Fitting a nanobody to a bacterial cation transporter

The surface covered here is one face of a helix, together with the loop and strand beside it. It mixes greasy isoleucine and valine side chains with lysines, aspartates and an asparagine. It belongs to a cation transporter from Peptostreptococcaceae, possibly just one domain of that protein, and the binder is a 119-residue nanobody. All structures and outcomes below come from computer prediction, and none has been measured in the lab.

Target sequence: MGACSISKKEIILGGLNCAHCAEVINEKVSKLEEIEYCNLNFINKKLTLEIACDSNIDEDLVIKKVIKMINDIEPGLDIKVLRDEKIKNKEVEITLGGLNCAHC

Starting nanobody: QVQLAETGGGLVQPGGARTLSCAASESISKFFFMGWYRQAPGKPRELVAEIDEDGHTDYGDSLKGRFTISRDNAANTVNLQMNNLAPEDTALYYCNALEYPDYIVKNYWGQGTQVTVSS

The two are predicted to dock like this:
């Protein structure tokens, strides 16, 4: 019996430009039983997921299912799954919305 | 760099049949998803058929019962059998493949093969 915690994943939907498609993506992904939290931010094109902790859940299969659902709804997006340990500065992550200004 | 090459397009009579084939420059076993999409002039690209790494298939709603996607590991192709073709099936048909090595999504598209159903 191992310790298990909810897994957070962030997926960038490069080229997302259809607000209705974004609503459909968010709705359908949020209905997956493996997903405990789902939010698609249309402005920064970022889909945030929290995957339930369960020894029977393969996180890679869940991510593949989500990628397939996105491709079915809006094909041709440039999809990138972010890895948390590659984020260089946590302050930058918190202020990314503010960094899209003239300073950027 | 993976390359996808569609073949099998061309002119076909209404009610006819055609098989499209998508060959990959690398083993198709590396893709968790392969599919066919089509785009008619002035319309958005739409799903035709898809097959995942476990062999599960799905189809676009307008295409029920007429189209079949399959994987041919020996030929290293993903094939689309199209039956009872009608003028509304006229489109540029694209092969699509997705791989997900180590949290990087790679999304590949072929250049497309034209299927034209005479009116």
């Amino acid at each position: 019996m191992g310790a298990c915690s909810i897994s957070k994943k962030e997926i960038i939907l490069g080229g997302l430009n259809c607000a209705h498609c974004a609503e459909v993506i968010n709705e359908k992904v949020s209905k997956l039983e493996e997903i405990e939290y789902c939010n698609l931010n249309f402005i920064n094109k970022k889909l945030t997921l929290e995957i339930a902790c369960d020894s029977n859940i393969d996180e890679d299969l869940v991510i593949k299912k989500v990628i397939k659902m996105i491709n079915d709804i809006e094909p041709g997006l440039d999809i990138k799954v972010l890895r948390d340990e590659k984020i260089k500065n946590k302050e930058v992550e918190i202020t990314l919305g503010g960094l899209n200004c003239a300073h950027c | 760099q993976v390359q996808l090459a569609e073949t099998g397009g061309g002119l076909v009579q209404p009610g006819g049949a055609r098989t499209l084939s998508c060959a990959a420059s690398e083993s198709i076993s590396k893709f968790f998803f392969m599919g066919w999409y089509r785009q008619a002039p002035g319309k958005p690209r739409e799903l035709v058929a898809e097959i995942d790494e476990d062999g599960h298939t799905d189809y676009g709603d307008s295409l029920k019962g007429r189209f079949t996607i399959s994987r041919d590991n020996a030929a290293n192709t993903v094939n689309l059998q199209m039956n009872n073709l009608a003028p509304e099936d006229t489109a540029l048909y694209y092969c699509n493949a997705l791989e997900y090595p180590d949290y990087i999504v790679k999304n590949y598209w072929g250049q497309g093969t034209q299927v034209t159903v005479s009116s």

Numbering runs sequentially along each chain, with no antibody scheme applied. The nanobody's CDR1 and CDR2 loops face the target helix around K64 and K68, CDR3 reaches across to the strand holding I79 and V81, and the framework meets N71 and the loop at P75. A script picks the changes, and each design is compared with the template, meaning the best design so far. Changed residues are always the nanobody's, and the partners they touch are the target's.

Design 1 combines F32I in CDR1 with L98M in CDR3. F32 rests against K64 and I67 on the target helix, and L98 against N71. The modelled interface deteriorates, and no reliable binding pose emerges. Isoleucine lacks the broad face of the ring and methionine is more flexible than leucine, so either change could loosen the fit.

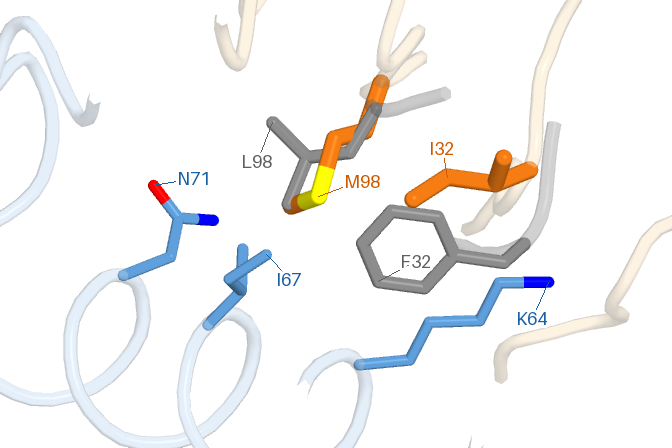
F32I and L98M near target K64, I67 and N71, with old side chains in gray, new ones in orange and target residues in blue. Only one of the repeated predictions is pictured each time, with dashes for its possible hydrogen bonds; the text counts only contacts that most of the models share.

Design 2 makes the change K30I, at a CDR1 position with no lasting hold on the target. The prediction is essentially unchanged. Isoleucine finds no partner either, so this position probably lies outside the interface. The starting nanobody remains the template.

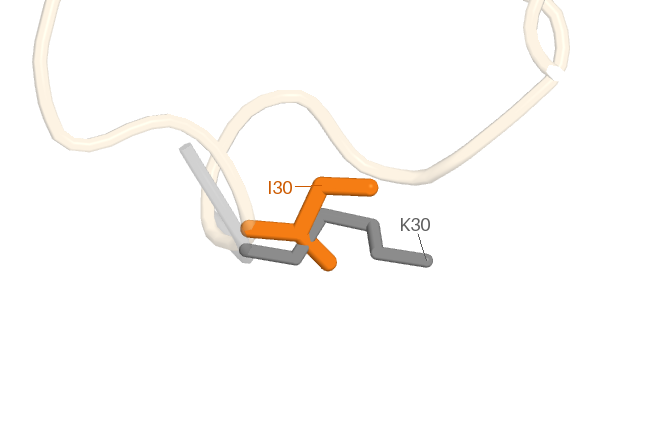
K30I, with no target residue near enough to draw.

Design 3 pairs F32V with E53D in CDR2. Both old residues engage the target's K64, F32 by packing (also against I67) and E53 through a salt bridge. The predicted effect is negative, and the nanobody's placement becomes uncertain. Both replacements are shorter and may fall short of the lysine, though their effects cannot be separated.

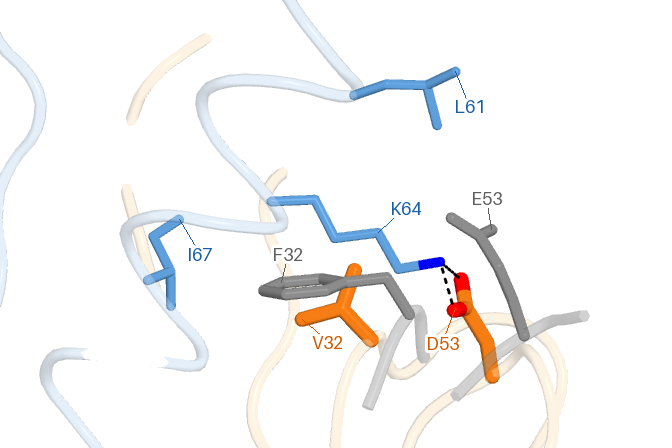
F32V and E53D beside target L61, K64 and I67.

Design 4 puts threonine at two CDR3 positions, with N96T and Y103T. N96 hydrogen-bonds to the target's N71, while Y103 lies against R83. The pair is predicted to destabilize the complex, leaving no convincing pose. Threonine may be too short for the hydrogen bond, too small to stand in for the ring, or both.

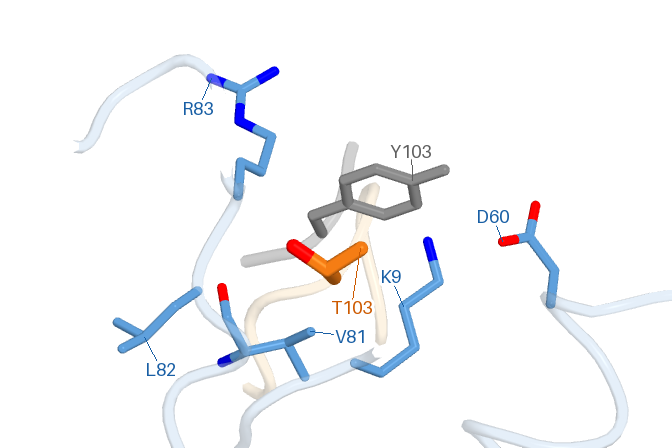
Y103T, laid onto the earlier design's pose, with target K9, D60, V81, L82 and R83.

Design 5 tries Y100R. This CDR3 tyrosine sits between helix and strand, touching the target's I63, K64, I67 and V81. The modelled interface deteriorates, and the binder has no well-defined position. Arginine likely suits the site poorly because it brings a positive charge into a largely hydrophobic patch, right next to a lysine.

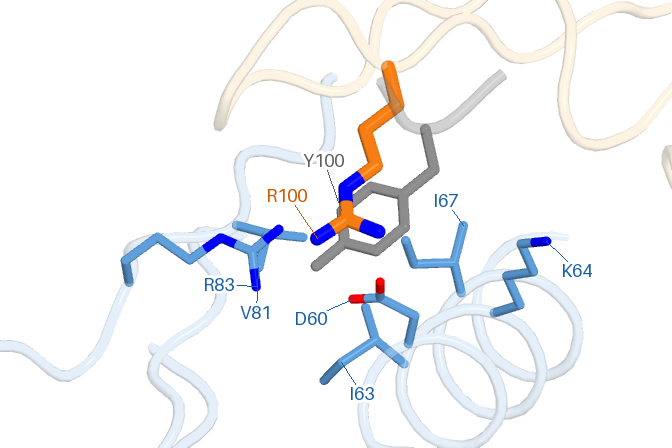
Y100R among target D60, I63, K64, I67, V81 and R83.

Design 6 carries E50Y in CDR2. E50 packs against the target's K68 and forms a salt bridge with it, but also sits near the like-charged D72. The predicted effect is neutral, so the template stays. Tyrosine makes no persistent contact, and losing an attraction and a repulsion together may roughly cancel out.

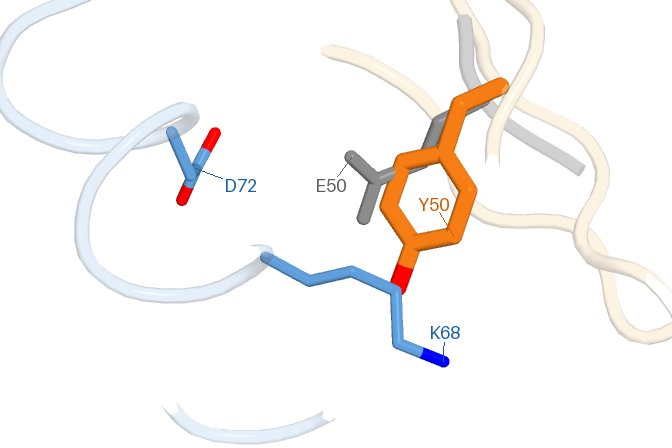
E50Y next to target K68 and D72.

Design 7 changes a single residue, F32E, replacing the ring that covers K64 and I67. This is predicted to destabilize the complex, and no dependable pose is found. Glutamate could in principle pair with the lysine, but the site seems to need nonpolar cover for I67 and the lysine's carbon chain.

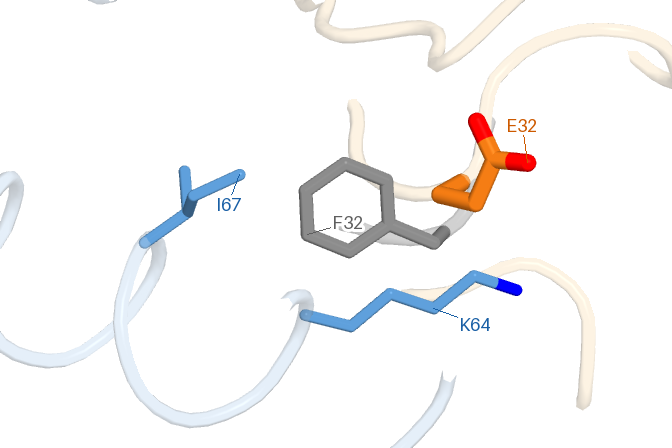
F32E with target K64 and I67.

Design 8 introduces P101Y in CDR3, where the proline has no regular contact with the target. The modelled interface improves greatly, and this design becomes the template. Y101 has no regular contact either, but its neighbour Y100 now also reaches the target's D60. Proline restricts the backbone, so replacing it may let the loop settle more comfortably. The contacts alone do not explain so large a gain.

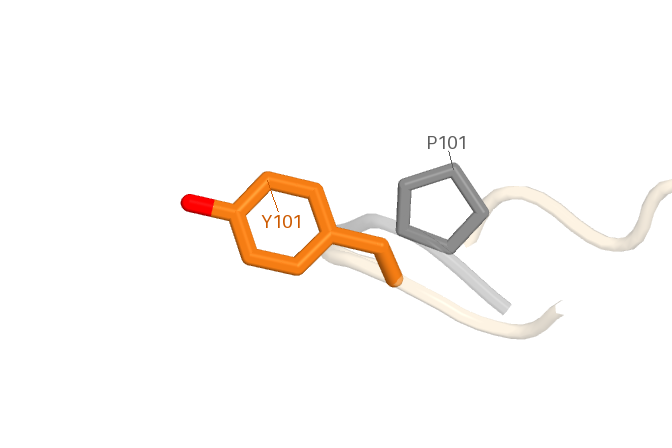
P101Y, with no target residue within drawing range.

Design 9 brings together Y103W and V105T in CDR3. In the current template, Y103 lies against V81 and R83 and hydrogen-bonds to D84, while V105 touches I67 and I79. The predicted effect is strongly negative. W103 still packs on V81 and R83 and gains a backbone hydrogen bond with V81, but loses the bond to D84. T105 keeps the valine's packing and hydrogen-bonds to the backbone of I79. Meanwhile the nanobody's Y37, N96 and L98 all let go of N71, suggesting a shift toward the strand at the helix's expense.

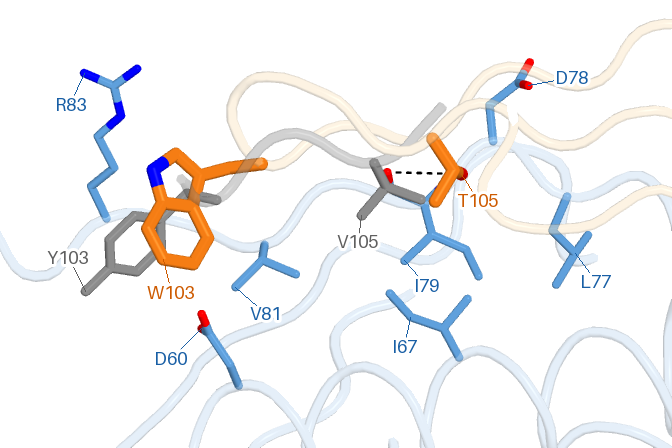
Y103W and V105T with target D60, I67, L77, D78, I79, V81 and R83.

Design 10 tests D54Y, at a CDR2 residue that makes no consistent contact. The modelled interface is about as good as before, and the change is not kept. The tyrosine also stays clear of the target, so its extra surface apparently has nothing to work on.

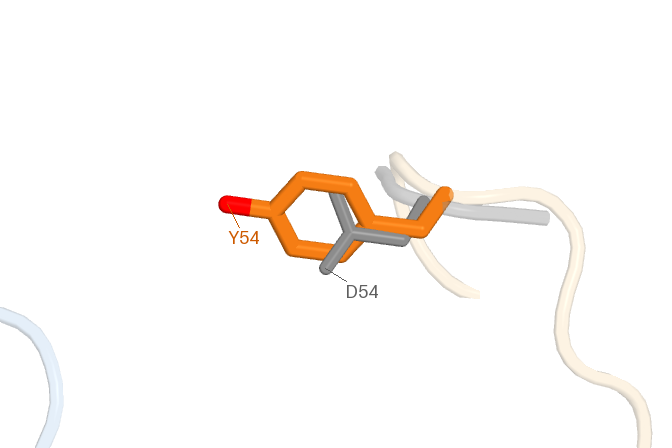
D54Y, with no target residue close enough to show.

Design 11 enlarges the ring that lies on K64 and I67, with F32W. The modelled interface deteriorates sharply. Tryptophan touches the same residues, but Y37 and N96 lose hydrogen bonds to the target's N71, and Y100 leaves V81. New contacts form: Y103 and V105 make backbone hydrogen bonds with V81 and I79, and N107 meets G76. The bulkier ring seems to nudge the binder into an arrangement like that of design 9.

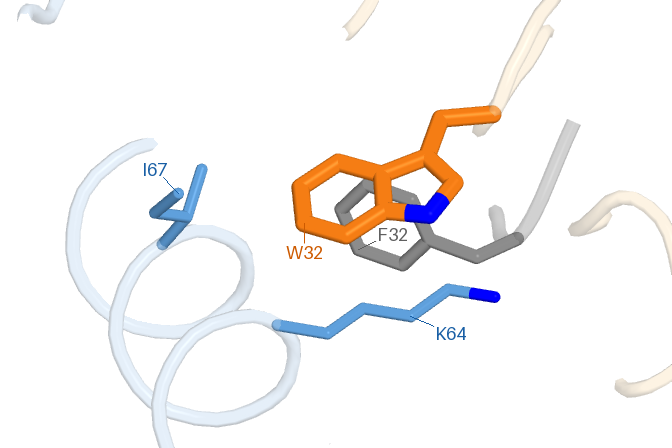
F32W against target K64 and I67.

Design 12 alters two CDR3 charges with E99R and K106N. Neither old residue has a stable partner on the target. The prediction hardly moves, and the template is retained. The new side chains also make no stable contact, probably facing away from the interface. Y37 loses its hydrogen bond to the backbone of N71, at little apparent cost.

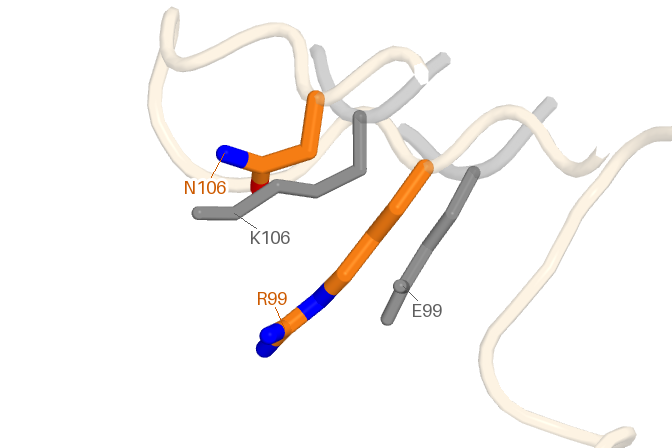
E99R and K106N, with no target residue near enough to include.

Design 13, L98G, removes the side chain that leans on the target's N71. The change is predicted to destabilize the complex severely, and no credible pose remains. Glycine probably leaves a gap against the helix, and may also make the base of CDR3 too flexible.

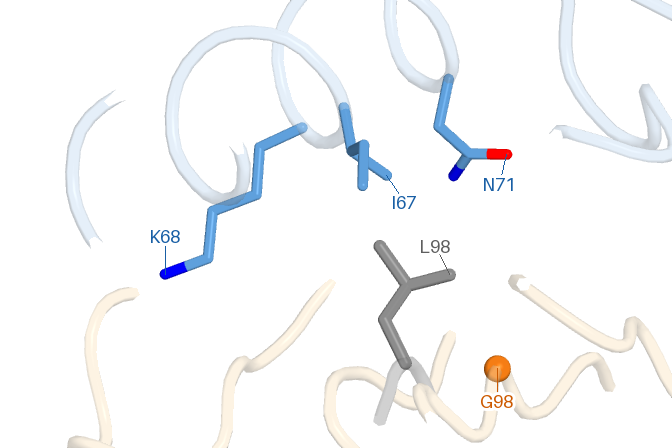
L98G facing target I67, K68 and N71.

Design 14 combines L98I with Y103E. L98 touches N71, and Y103 lies along V81 and R83 with its hydrogen bond to D84. The predicted effect is negative. I98 keeps N71 and adds I67, while E103 gives up the tyrosine's contacts for a salt bridge with the target's K9. The nanobody's D58 also comes near the like-charged D72. Lost ring packing is a plausible cause, although neither change is tested alone.

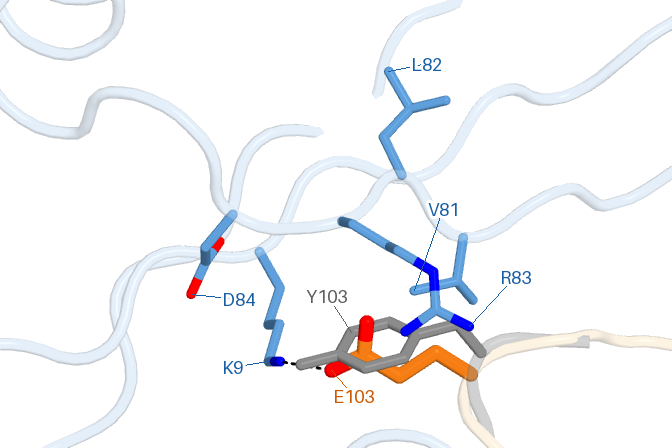
Y103E with target K9, V81, L82, R83 and D84.

Design 15 joins F32W to E50R. F32 covers K64 and I67, and E50 pairs with K68 while lying close to D72. The modelled interface deteriorates. R50 reverses the charge relationships, pairing with D72 but sitting near K68. W32 keeps the old ring's partners, and much of the pattern of design 11 returns: the same new contacts with V81, I79 and G76, and the same lost hydrogen bonds to N71. Here Y100 also leaves D60. The shared pattern points to the tryptophan as the likely cause.

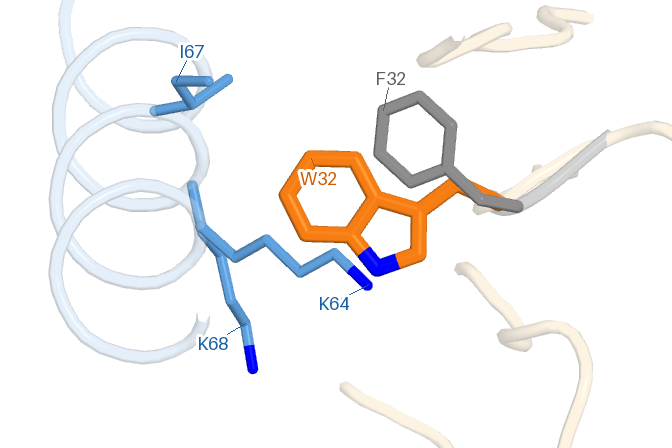
F32W with target K64, I67 and K68, the old binder laid onto the new pose.

Design 16 makes two conservative changes, F33Y in CDR1 and L98I in CDR3. F33 rests on K68 and L98 on N71. Together they are predicted to stabilize the complex, and both pass into the new template. Y33 keeps K68 and adds a hydrogen bond to D72, while I98 touches I67 as well as N71. Either addition could improve the fit to the helix, so the credit stays with the pair.

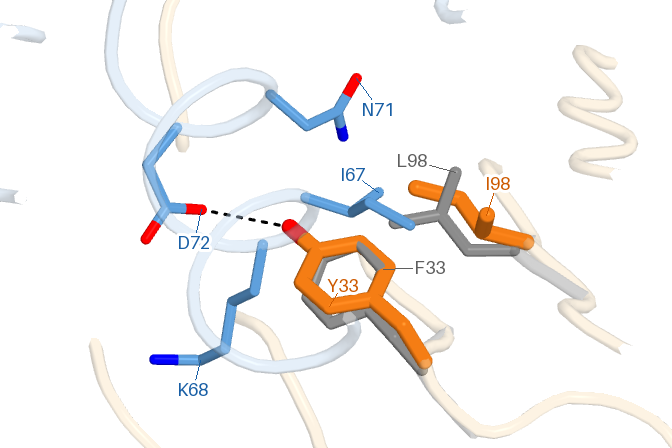
F33Y and L98I along target I67, K68, N71 and D72.

Design 17 swaps two tyrosines for tryptophan, with Y33W and Y100W. Y33 contacts K68 and D72, and Y100 nestles among D60, I63, K64, I67 and V81. The predicted effect is heavily negative, with no trustworthy pose. One or both sites may lack room for the larger ring.

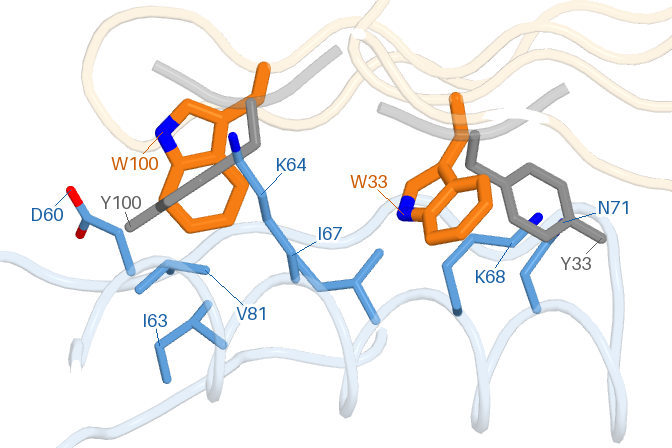
Y33W and Y100W with target D60, I63, K64, I67, K68, N71 and V81.

Design 18 tries V105M, where valine fits against the target's I67 and I79. The modelled interface deteriorates badly, and the binder's position is left unresolved. Methionine is hydrophobic too, so shape is the likelier problem: its longer chain may not fit where the compact valine does.

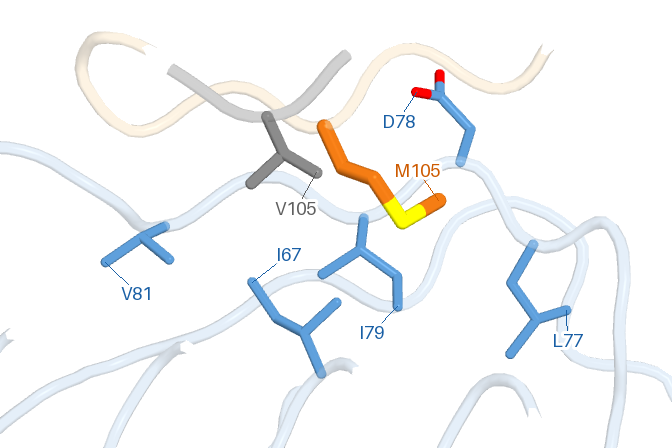
V105M near target I67, L77, D78, I79 and V81.

Design 19 makes the change Y33L, replacing a ring that rests on K68 and hydrogen-bonds to D72. The predicted effect is positive, and this becomes the template. Leucine keeps the packing on K68 without the hydrogen bond. The nanobody's D58 gains a salt bridge with K68, although it also approaches the like-charged D72. The smaller side chain may give D58 access to the lysine, and the tyrosine's hydrogen bond appears dispensable.

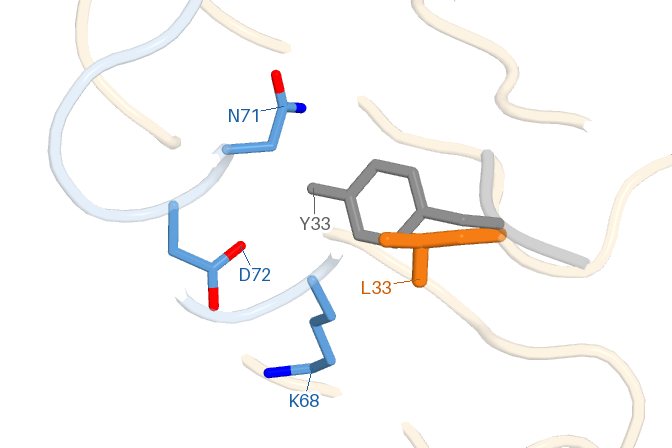
Y33L beside target K68, N71 and D72.

Design 19 is the best overall. It differs from the start by F33L, L98I and P101Y, and its modelled interface is much improved and confidently predicted.

Final nanobody: QVQLAETGGGLVQPGGARTLSCAASESISKFFLMGWYRQAPGKPRELVAEIDEDGHTDYGDSLKGRFTISRDNAANTVNLQMNNLAPEDTALYYCNAIEYYDYIVKNYWGQGTQVTVSS

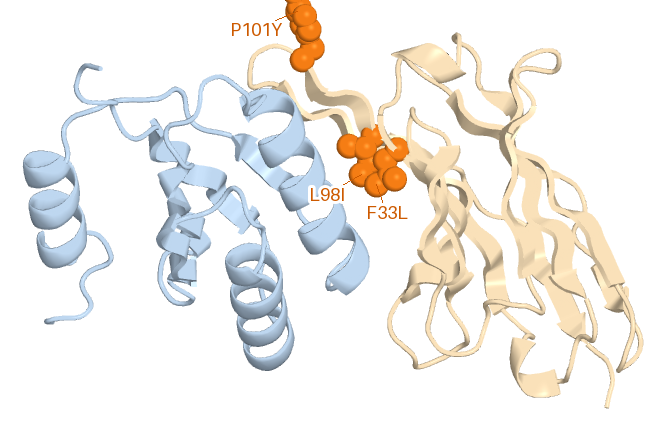
The whole final complex, with the target in pale blue, the binder in pale orange and the side chains that differ from the start as orange spheres.

So what does this target want? The predictions favor closely sized hydrophobic side chains around its I67: phenylalanine at binder position 32, isoleucine at 98, tyrosine at 100 and valine at 105. Tyrosine at 103 extends the interface along target residues V81 to D84 and hydrogen-bonds to K9 and D84, while the nanobody's D102 pairs with R83. Tyrosine is favored over proline at 101, apparently for an indirect effect on the loop.

Around that core, the modelled complex places leucine 33 against the target's K68, with acidic partners for the helix lysines: E53 for K64, and E50 and D58 for K68, though E50 appears replaceable. The nanobody's Y37, N96 and N107 hydrogen-bond to N71, and framework residues Y37, R45 and W109 cover P75.

The predictions argue against tryptophan at 32, a charge at 32 or 100, glycine at 98 and methionine at 105. They also disfavor gaining backbone hydrogen bonds to the strand while loosening the hold on N71. The changes tried at 30, 54, 99 and 106 make little predicted difference.